Engineer: The target is a PRD domain protein of the TIGR03582 family, from Dielma fastidiosa: MKLKYLDTILNNSDVSAEVSEEIVRCMKQVDEKLKQLKIEFSDENAEMVFTNHLVALTKRILSKEFIPDLDDSLMEGVSLQAMQLSEELVKDLFESHGCEVNKSELFLVATHIQLYLENRKDGKNNE

The starting binder is a nanobody, numbered sequentially along its chain: DVQLVESGGGLVQPGGSLRLSCAASESFFRGNFNAWYRQGPGEQRELVAVILPGSTPQYADSVKGRFTISRDNAKNMVYLLMSNLRPEDTAVYYCNRFPDYPWGQGTQVTVSS

Structure prediction before any mutation:
């Protein structure tokens, strides 16, 4: 995750300084988890889309206003590995803010992890 | 910024078909998660169809077997082919990736006799 994108994302968001500071702290923790899991995005567009999504997820966690529950059939397209890595990546983000891990939100995070995993298998860039 | 333009909606009888189109600026759809959402009167937007890297398209139970999502990367287009339409499919339909991205105006689908 490119922490340099945080300034741009937060300048485009209508959040208080207090909320902005908490989001920065959370993104640094997620970035450390990415390093531990050795997850790397192959292009800057994919990394920016991921960073923007994680900021938005953090806002939803802070406000406790999650996406509507998704049908299980919609979520069948991500692998077990992508879901497991997604949970490991963001579980503490939910729990440290008094939230239960939300499966539908995990699925959305897992779509980025699935893209990473597919790019590794094929050796293809995300173009 | 990405601008999303949905089209192809209209008034159709039950059992009918429509093909929705979604145009976006360059590279928005290429190689990424792509989706169709819909919003009925007084309801929240719901995800109904997705294209994911490395898998076949997936659908909400309410539309599975009747709707088909597809993507044309060369044209930067995503489509939703809707068949055997029902009154409960009446909604404004939106394309997007994640719900956090700006929404287009959507395209109205009305299924009524």
């Amino acid at each position: 995750m490119k922490l340099k994108y945080l300034d741009t994302i937060l300048n485009n968001s209508d959040v208080s300084a207090e909320v902005s500071e908490e989001i920065v702290r959370c993104m640094k923790q997620v970035d450390e988890k990415l390093k531990q899991l050795k997850i790397e995005f192959s292009d800057e567009n994919a990394e920016m889309v991921f960073t923007n999504h994680l900021v938005a997820l953090t806002k939803r966690i802070l406000s406790k206003e999650f996406i509507p529950d998704l049908d299980d059939s919609l979520m069948e397209g991500v692998s077990l590995q992508a879901m497991q890595l997604s949970e490991e990546l963001v579980k503490d983000l939910f729990e440290s803010h008094g939230c239960e891990v939300n499966k539908s939100e995990l699925f959305l995070v897992a779509t980025h992890i699935q893209l990473y995993l597919e790019n590794r298998k094929d050796g293809k860039n995300n173009e | 910024d990405v601008q999303l333009v949905e089209s192809g909606g209209g008034l159709v009888q039950p059992g009918g078909s429509l093909r929705l189109s979604c145009a976006a600026s360059e590279s928005f759809f290429r190689g990424n998660f792509n989706a169709w959402y819909r919003q009925g009167p007084g309801e929240q937007r719901e995800l109904v169809a997705v294209i994911l890297p490395g898998s076949t398209p997936q659908y909400a139970d309410s539309v599975k077997g009747r709707f088909t999502i597809s993507r044309d990367n060369a044209k930067n287009m995503v489509y939703l082919l809707m068949s055997n339409l029902r009154p409960e499919d009446t909604a404004v339909y939106y394309c997007n990736r994640f719900p956090d991205y700006p929404w287009g105006q959507g395209t109205q689908v009305t299924v009524s006799s």

Where does it sit?

Analyst: On a mostly helical surface that includes the target's Val49, Phe107, Leu108, Thr111 and Leu115, and on the neighbouring stretch from Leu70 to Gly77. All structures and outcomes here come from comparing computed models, and none is measured.

Engineer: What happens with Phe33 to Asn and Asn34 to Leu in CDR1, plus Gln58 to Asn in CDR2?

Analyst: Predicted binding is stronger, and this becomes the working design. Asn33 gives up the ring's contact with the target's Phe107 but hydrogen-bonds to Thr111. The shorter amide at 58 bonds to the target's Glu76 backbone, while position 34 stays out of steady contact. The pose also shifts: the binder's Arg30 gains a salt bridge to Asp43 and a backbone bond to Asn45, while Pro53 loses its bond to Gln114. No single replacement can take the credit.

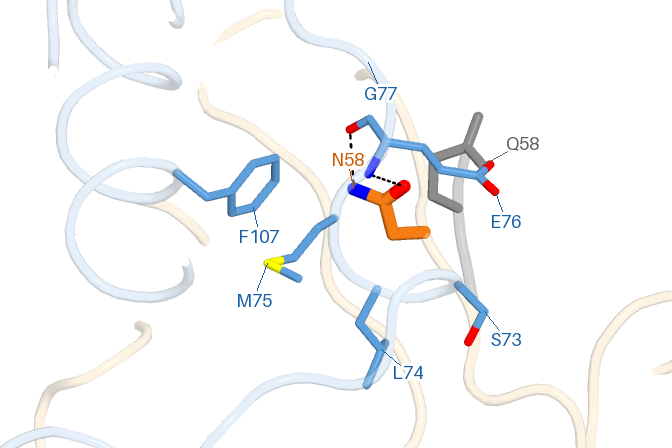
Gln58 to Asn near the target's Leu74, Glu76 and Gly77, with the old side chain gray, the new one orange and target residues blue. Here and below, any dashes link polar atoms that lie close in one sampled model; only those that persist from model to model count as bonds in the text.

Engineer: And Asn32 to Arg in CDR1, with Pro99 to Val in CDR3?

Analyst: Predicted binding is much weaker. Arg32 makes fuller contact with the target's Val49, but Val99 keeps only Ile67, where proline also touches Leu108. Losing proline's rigid ring may loosen the loop, though arginine could also contribute.

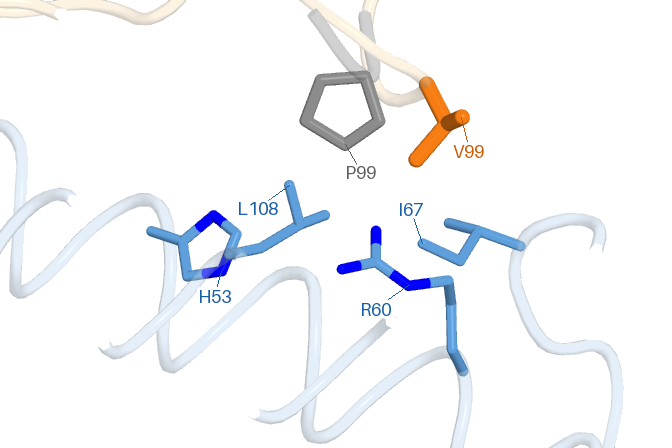
Pro99 to Val beside the target's Ile67 and Leu108.

Engineer: What about Leu52 to Tyr and Gly54 to Thr, both in CDR2?

Analyst: They give weaker predicted binding. Tyr52 trades contact with the target's Gly77 for Phe107 and a hydrogen bond to the Leu74 backbone. Thr54 rests against Gln114, Leu115 and Glu118, a patch glycine only grazes. However, the binder's Asn33 no longer nestles against Thr111, so the added bulk may disturb the existing fit.

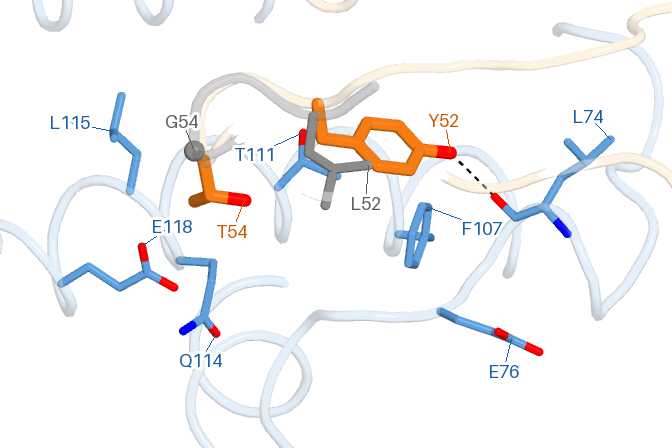
Leu52 to Tyr and Gly54 to Thr, with the target's Leu74, Phe107, Thr111, Leu115 and Glu118.

Engineer: How does Gly31 to Arg in CDR1 fare with Leu52 to Gln?

Analyst: Predicted binding is far weaker, with no reliable placement of the binder. Gly31 lies near the target's Asn45, Val49 and His112, and Leu52 covers Gly77 and Thr111. Arginine might crowd the first spot, or glutamine be too polar for the second, but there are no new contacts to check.

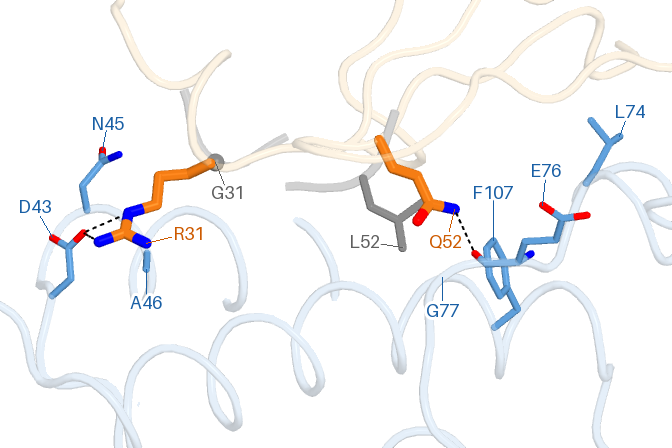
Gly31 to Arg and Leu52 to Gln, with the target's Asn45, Gly77 and Phe107.

Engineer: Suppose we take Ser55 to Asp in CDR2 and Phe98 to Leu in CDR3?

Analyst: This mutant has stronger predicted binding, so both replacements enter the working design. Neither residue at 55 has a steady contact. Leu98 keeps the target's Leu108 and lets go of Leu70, while the binder's Pro53 gains Thr111. Perhaps the smaller hydrophobic side chain lets CDR2 seat better.

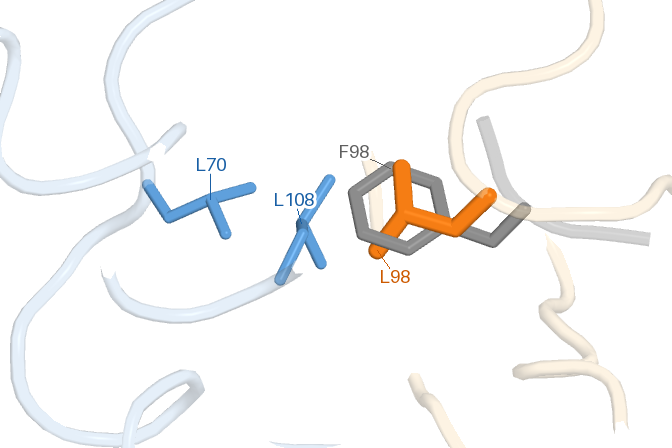
Phe98 to Leu beside the target's Leu70 and Leu108.

Engineer: What comes of Leu52 to Met, with Pro99 to Tyr and Tyr101 to Gln in CDR3?

Analyst: Predicted binding is weaker. Met52 keeps the target's Gly77 but loses Phe107 and Thr111, and Tyr99 lacks proline's contacts with His53 and Arg60. Gln101 adds a backbone hydrogen bond to the target's Asn52, but the pose moves and the binder's Asn33 loses its bond to Thr111. The new peripheral contacts seem not to repay those central losses.

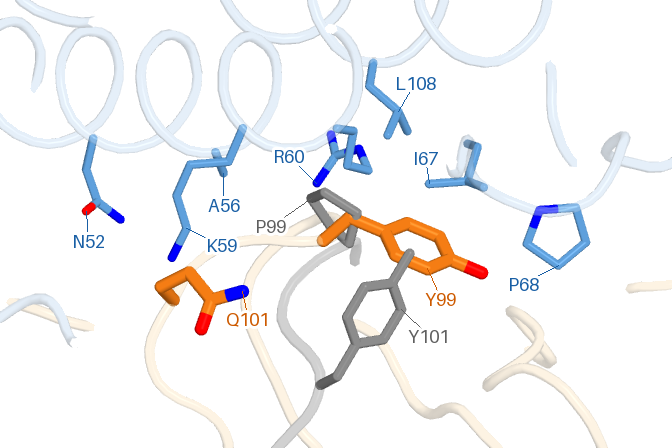
Pro99 to Tyr and Tyr101 to Gln, with the target's Asn52, Arg60, Ile67 and Leu108.

Engineer: And Asn58 to Ile with Leu98 to Gly?

Analyst: Much weaker predicted binding follows. Asn58 hydrogen-bonds to the target's backbone at Leu74 and Glu76. Isoleucine touches Leu74 and Gly77, but its side chain cannot make those bonds. Gly98 has no side chain to meet Leu108, and the pose shifts. Either loss could be costly.

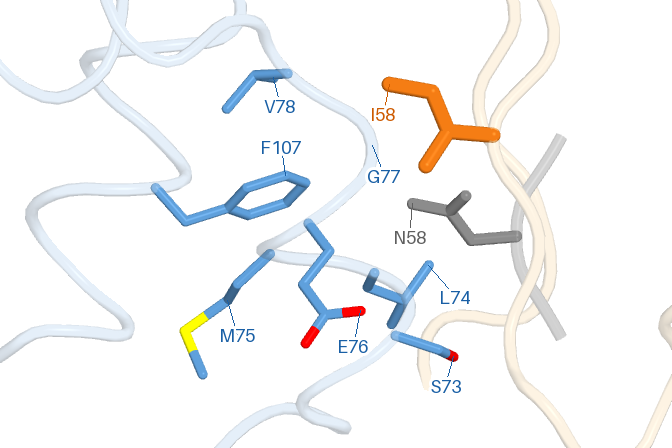
Asn58 to Ile beside the target's Leu74, Glu76 and Gly77.

Engineer: How about Pro53 to Asn and Gly54 to Asp in CDR2, plus Leu98 to Tyr?

Analyst: Predicted binding is far weaker. Asn53 keeps the target's Leu115 but loses Thr111. Asp54 puts a negative charge beside Glu118, which probably repels it. Tyr98 reaches Leu70 as well as Leu108, yet the binder's Asn58 loses its bond to Leu74. There are several plausible causes here.

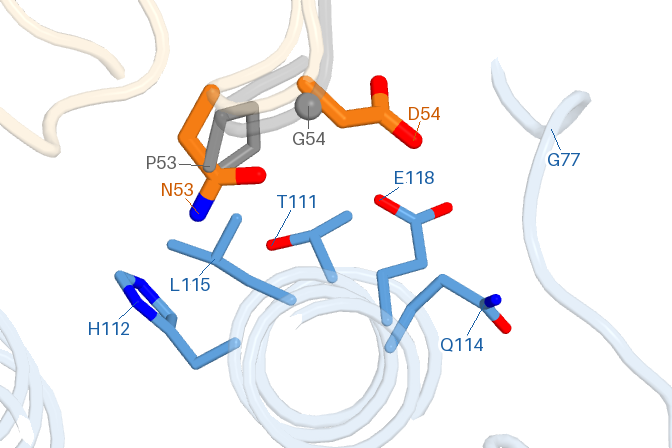
Pro53 to Asn and Gly54 to Asp near the target's Thr111, Leu115 and Glu118.

Engineer: What do Arg30 to Lys in CDR1 and Leu52 to Ile do?

Analyst: Predicted binding is about the same, and the working design stays. Lys30 keeps the backbone bond to the target's Asn45 but drops the Asp43 salt bridge. Ile52 still covers Gly77 and Thr111, though not Phe107. A similarly sized, branched hydrocarbon appears acceptable there.

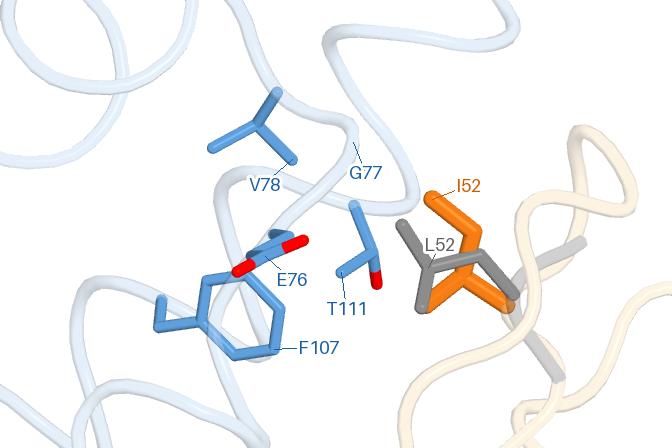
Leu52 to Ile with the target's Gly77, Phe107 and Thr111.

Engineer: And three CDR2 replacements together, Pro53 to Leu, Gly54 to Arg and Asn58 to Lys?

Analyst: They leave predicted binding far weaker and the binder's position uncertain. Gone are the proline against the target's Thr111 and Leu115 and the amide that bonds to its backbone. Positive charges near Glu118 and Glu76 might seem attractive, but they do not rescue this combination.

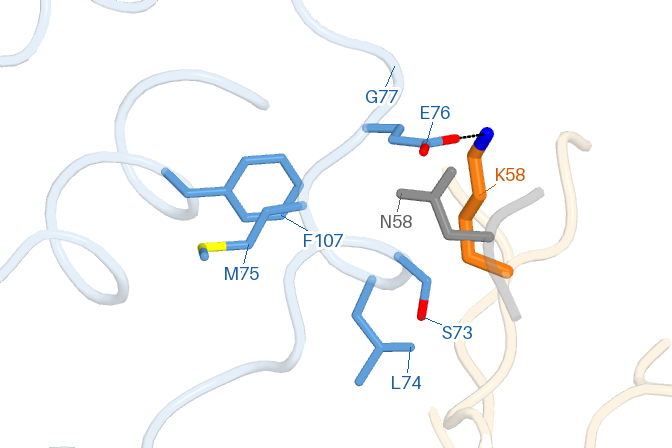
Asn58 to Lys near the target's Leu74 and Glu76.

Engineer: What if Arg30 to Lys comes with Asp55 to Gly?

Analyst: There is little change in predicted binding, so neither is kept. Lys30 again holds the target's Asn45 without the Asp43 salt bridge, suggesting that bridge is dispensable. Position 55 has no steady partner either way. The binder's Leu52 loses Phe107 and Pro53 loses Thr111, at no evident cost.

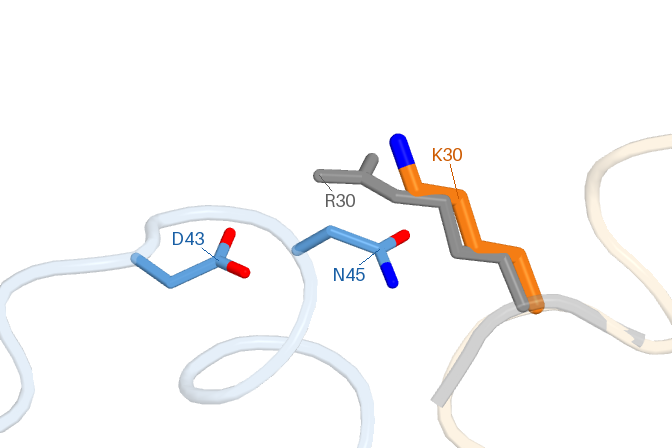
Arg30 to Lys beside the target's Asp43 and Asn45.

Engineer: How does the mutant with Arg30 to Thr, Asn33 to Pro and Tyr101 to Phe do?

Analyst: Its predicted binding is much weaker. Thr30 loses the target's Asp43 and Asn45 and only brushes Val49. Pro33 has no amide side chain to bond with Thr111 and may also bend CDR1. Position 101 makes no steady contact before or after, so the CDR1 replacements are the likelier causes.

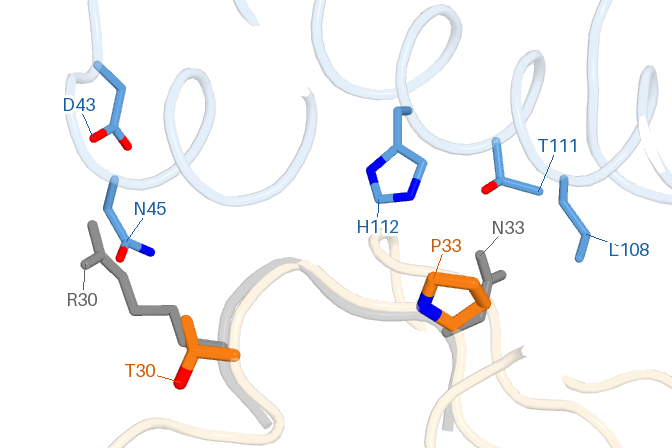
Arg30 to Thr and Asn33 to Pro, with the target's Asp43, Asn45 and Thr111.

Engineer: What about Gly54 to Asn, with Asp100 to Gly in CDR3?

Analyst: Predicted binding is stronger, and both are carried into the working design. Asn54 lies against the target's Glu118 and hydrogen-bonds to it. A neutral amide can donate to that carboxylate, whereas the similarly shaped aspartate brings a like charge. Position 100 has no steady contact either way, and the binder's Arg30 loses its bond to Asn45. The new bond is a plausible cause, though Gly100 could help through loop shape.

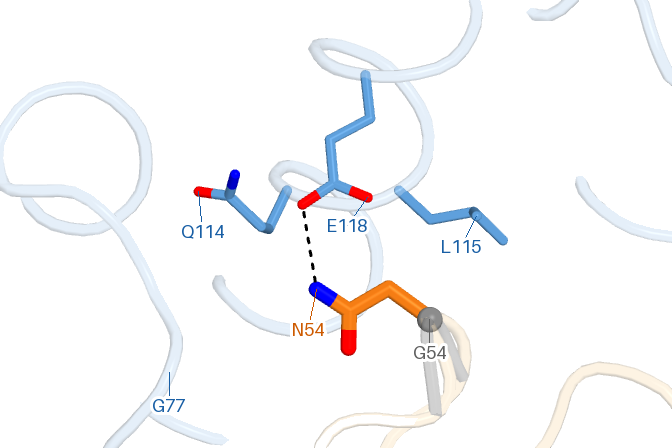
Gly54 to Asn near the target's Leu115 and Glu118.

Engineer: And Pro53 to Met with Leu98 to Trp?

Analyst: This pair makes predicted binding far weaker. Both touch more of the target: Met53 adds His112, and Trp98 adds Leu70 and Phe107. But the binder's Asn33 no longer fits snugly against Thr111. The contacts explain little of so large a drop; crowding or a less rigid CDR2 are possibilities.

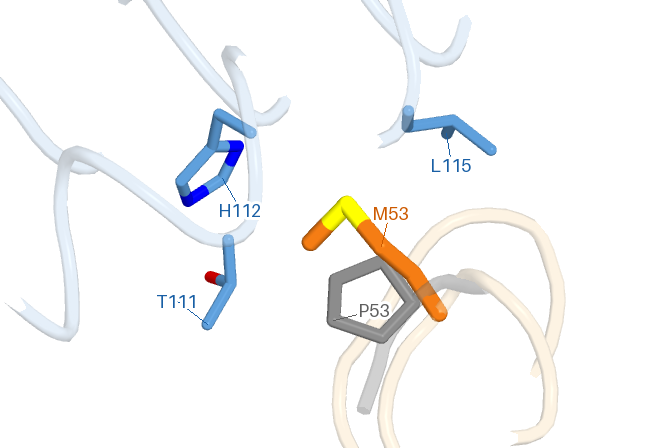
Pro53 to Met with the target's Thr111, His112 and Leu115.

Engineer: What happens in CDR1 with Arg30 to Ile and Asn32 to His?

Analyst: Predicted binding is essentially unchanged, and the working design stands. Ile30 only skims the target's Asn45, where arginine rests on it, while His32 makes fuller contact with Val49. This edge may be tolerant, or the two effects may cancel.

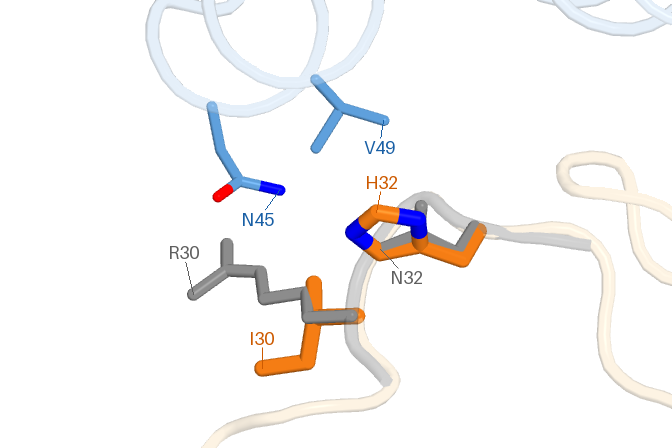
Arg30 to Ile and Asn32 to His beside the target's Asn45 and Val49.

Engineer: How about Pro53 to Glu with Leu98 to Ala?

Analyst: Predicted binding is much weaker, and no dependable arrangement emerges. Glutamate would bring charge to proline's spot against the target's Thr111 and Leu115, and alanine may be too short to reach Leu108. Both explanations rest on the old contacts alone.

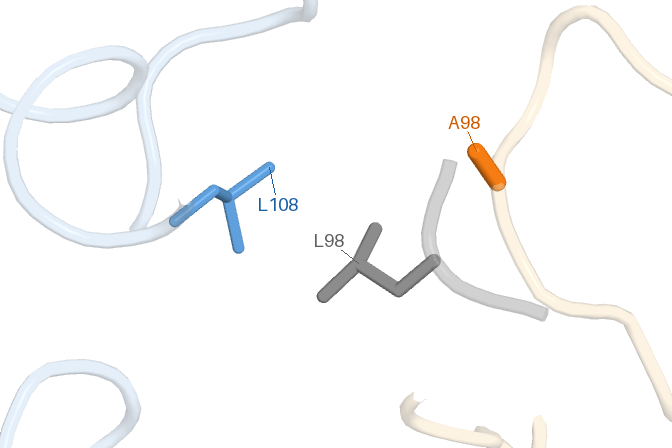
Leu98 to Ala near the target's Leu108, with the mutant laid onto the working design's pose.

Engineer: And Asn33 to Asp, Leu52 to Thr and Asn58 to Gln?

Analyst: Here predicted binding is far weaker, with the binder's placement unresolved. Aspartate lacks the amide that Asn33 offers the target's Thr111, and threonine is smaller and more polar than the leucine against Phe107. Glutamine's extra carbon may misalign the bonds to the Leu74 and Glu76 backbone. Their effects cannot be separated.

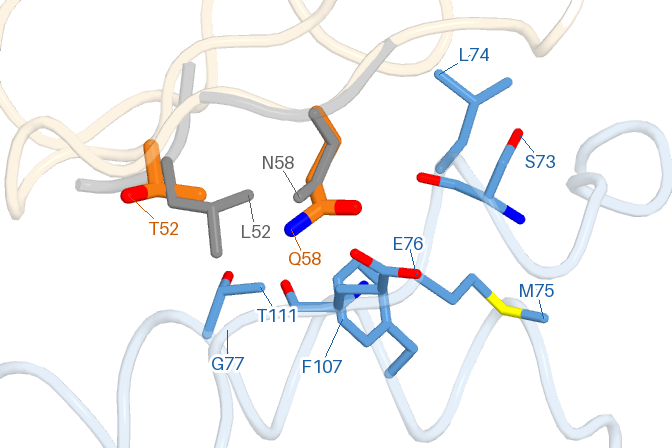
Leu52 to Thr and Asn58 to Gln near the target's Leu74, Glu76, Phe107 and Thr111, with the mutant laid onto the working design's pose.

Engineer: Which design is best overall?

Analyst: The one carrying Phe33 to Asn, Asn34 to Leu, Gly54 to Asn, Ser55 to Asp, Gln58 to Asn, Phe98 to Leu and Asp100 to Gly. Its predicted binding is far stronger than the start's, and its interface is modelled with confidence.

Its sequence is: DVQLVESGGGLVQPGGSLRLSCAASESFFRGNNLAWYRQGPGEQRELVAVILPNDTPNYADSVKGRFTISRDNAKNMVYLLMSNLRPEDTAVYYCNRLPGYPWGQGTQVTVSS

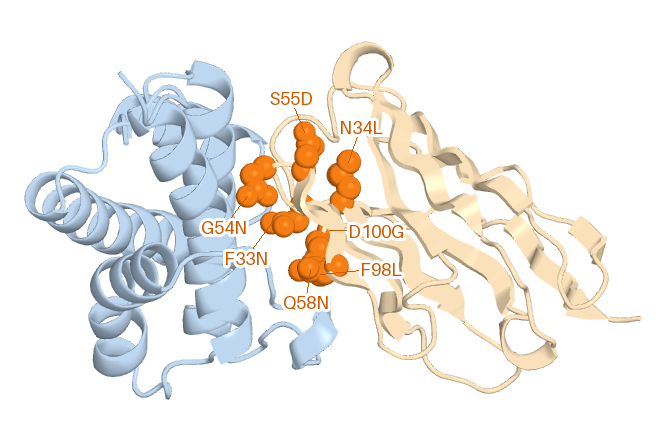
The final complex, with the target pale blue, the binder pale orange and side chains that differ from the start as orange spheres.

Engineer: So what does this target want from a binder?

Analyst: The predictions favor short, neutral amides around a compact hydrophobic centre, though the replacements always come in groups, so each preference is an inference. The binder's Asn33 bonds to the target's Thr111, Asn54 to Glu118, and Asn58 to the Leu74 and Glu76 backbone. In the centre, they favor leucine or isoleucine at binder position 52, over the target's Gly77 and Thr111, and leucine at 98, against Leu108. They also favor keeping Pro53 against Thr111 and Leu115, and Pro99 against Ile67 and Leu108. The binder's Leu47 and Tyr59 add contacts with Leu74 and Ser73, while positions 30 and 55 tolerate some variety.

The predictions disfavor losing either proline, putting aromatic or polar residues at 52, making 98 aromatic or tiny, and placing an acid beside the target's Glu118. Touching more of this surface is no guarantee of stronger predicted binding; a close fit seems to matter more.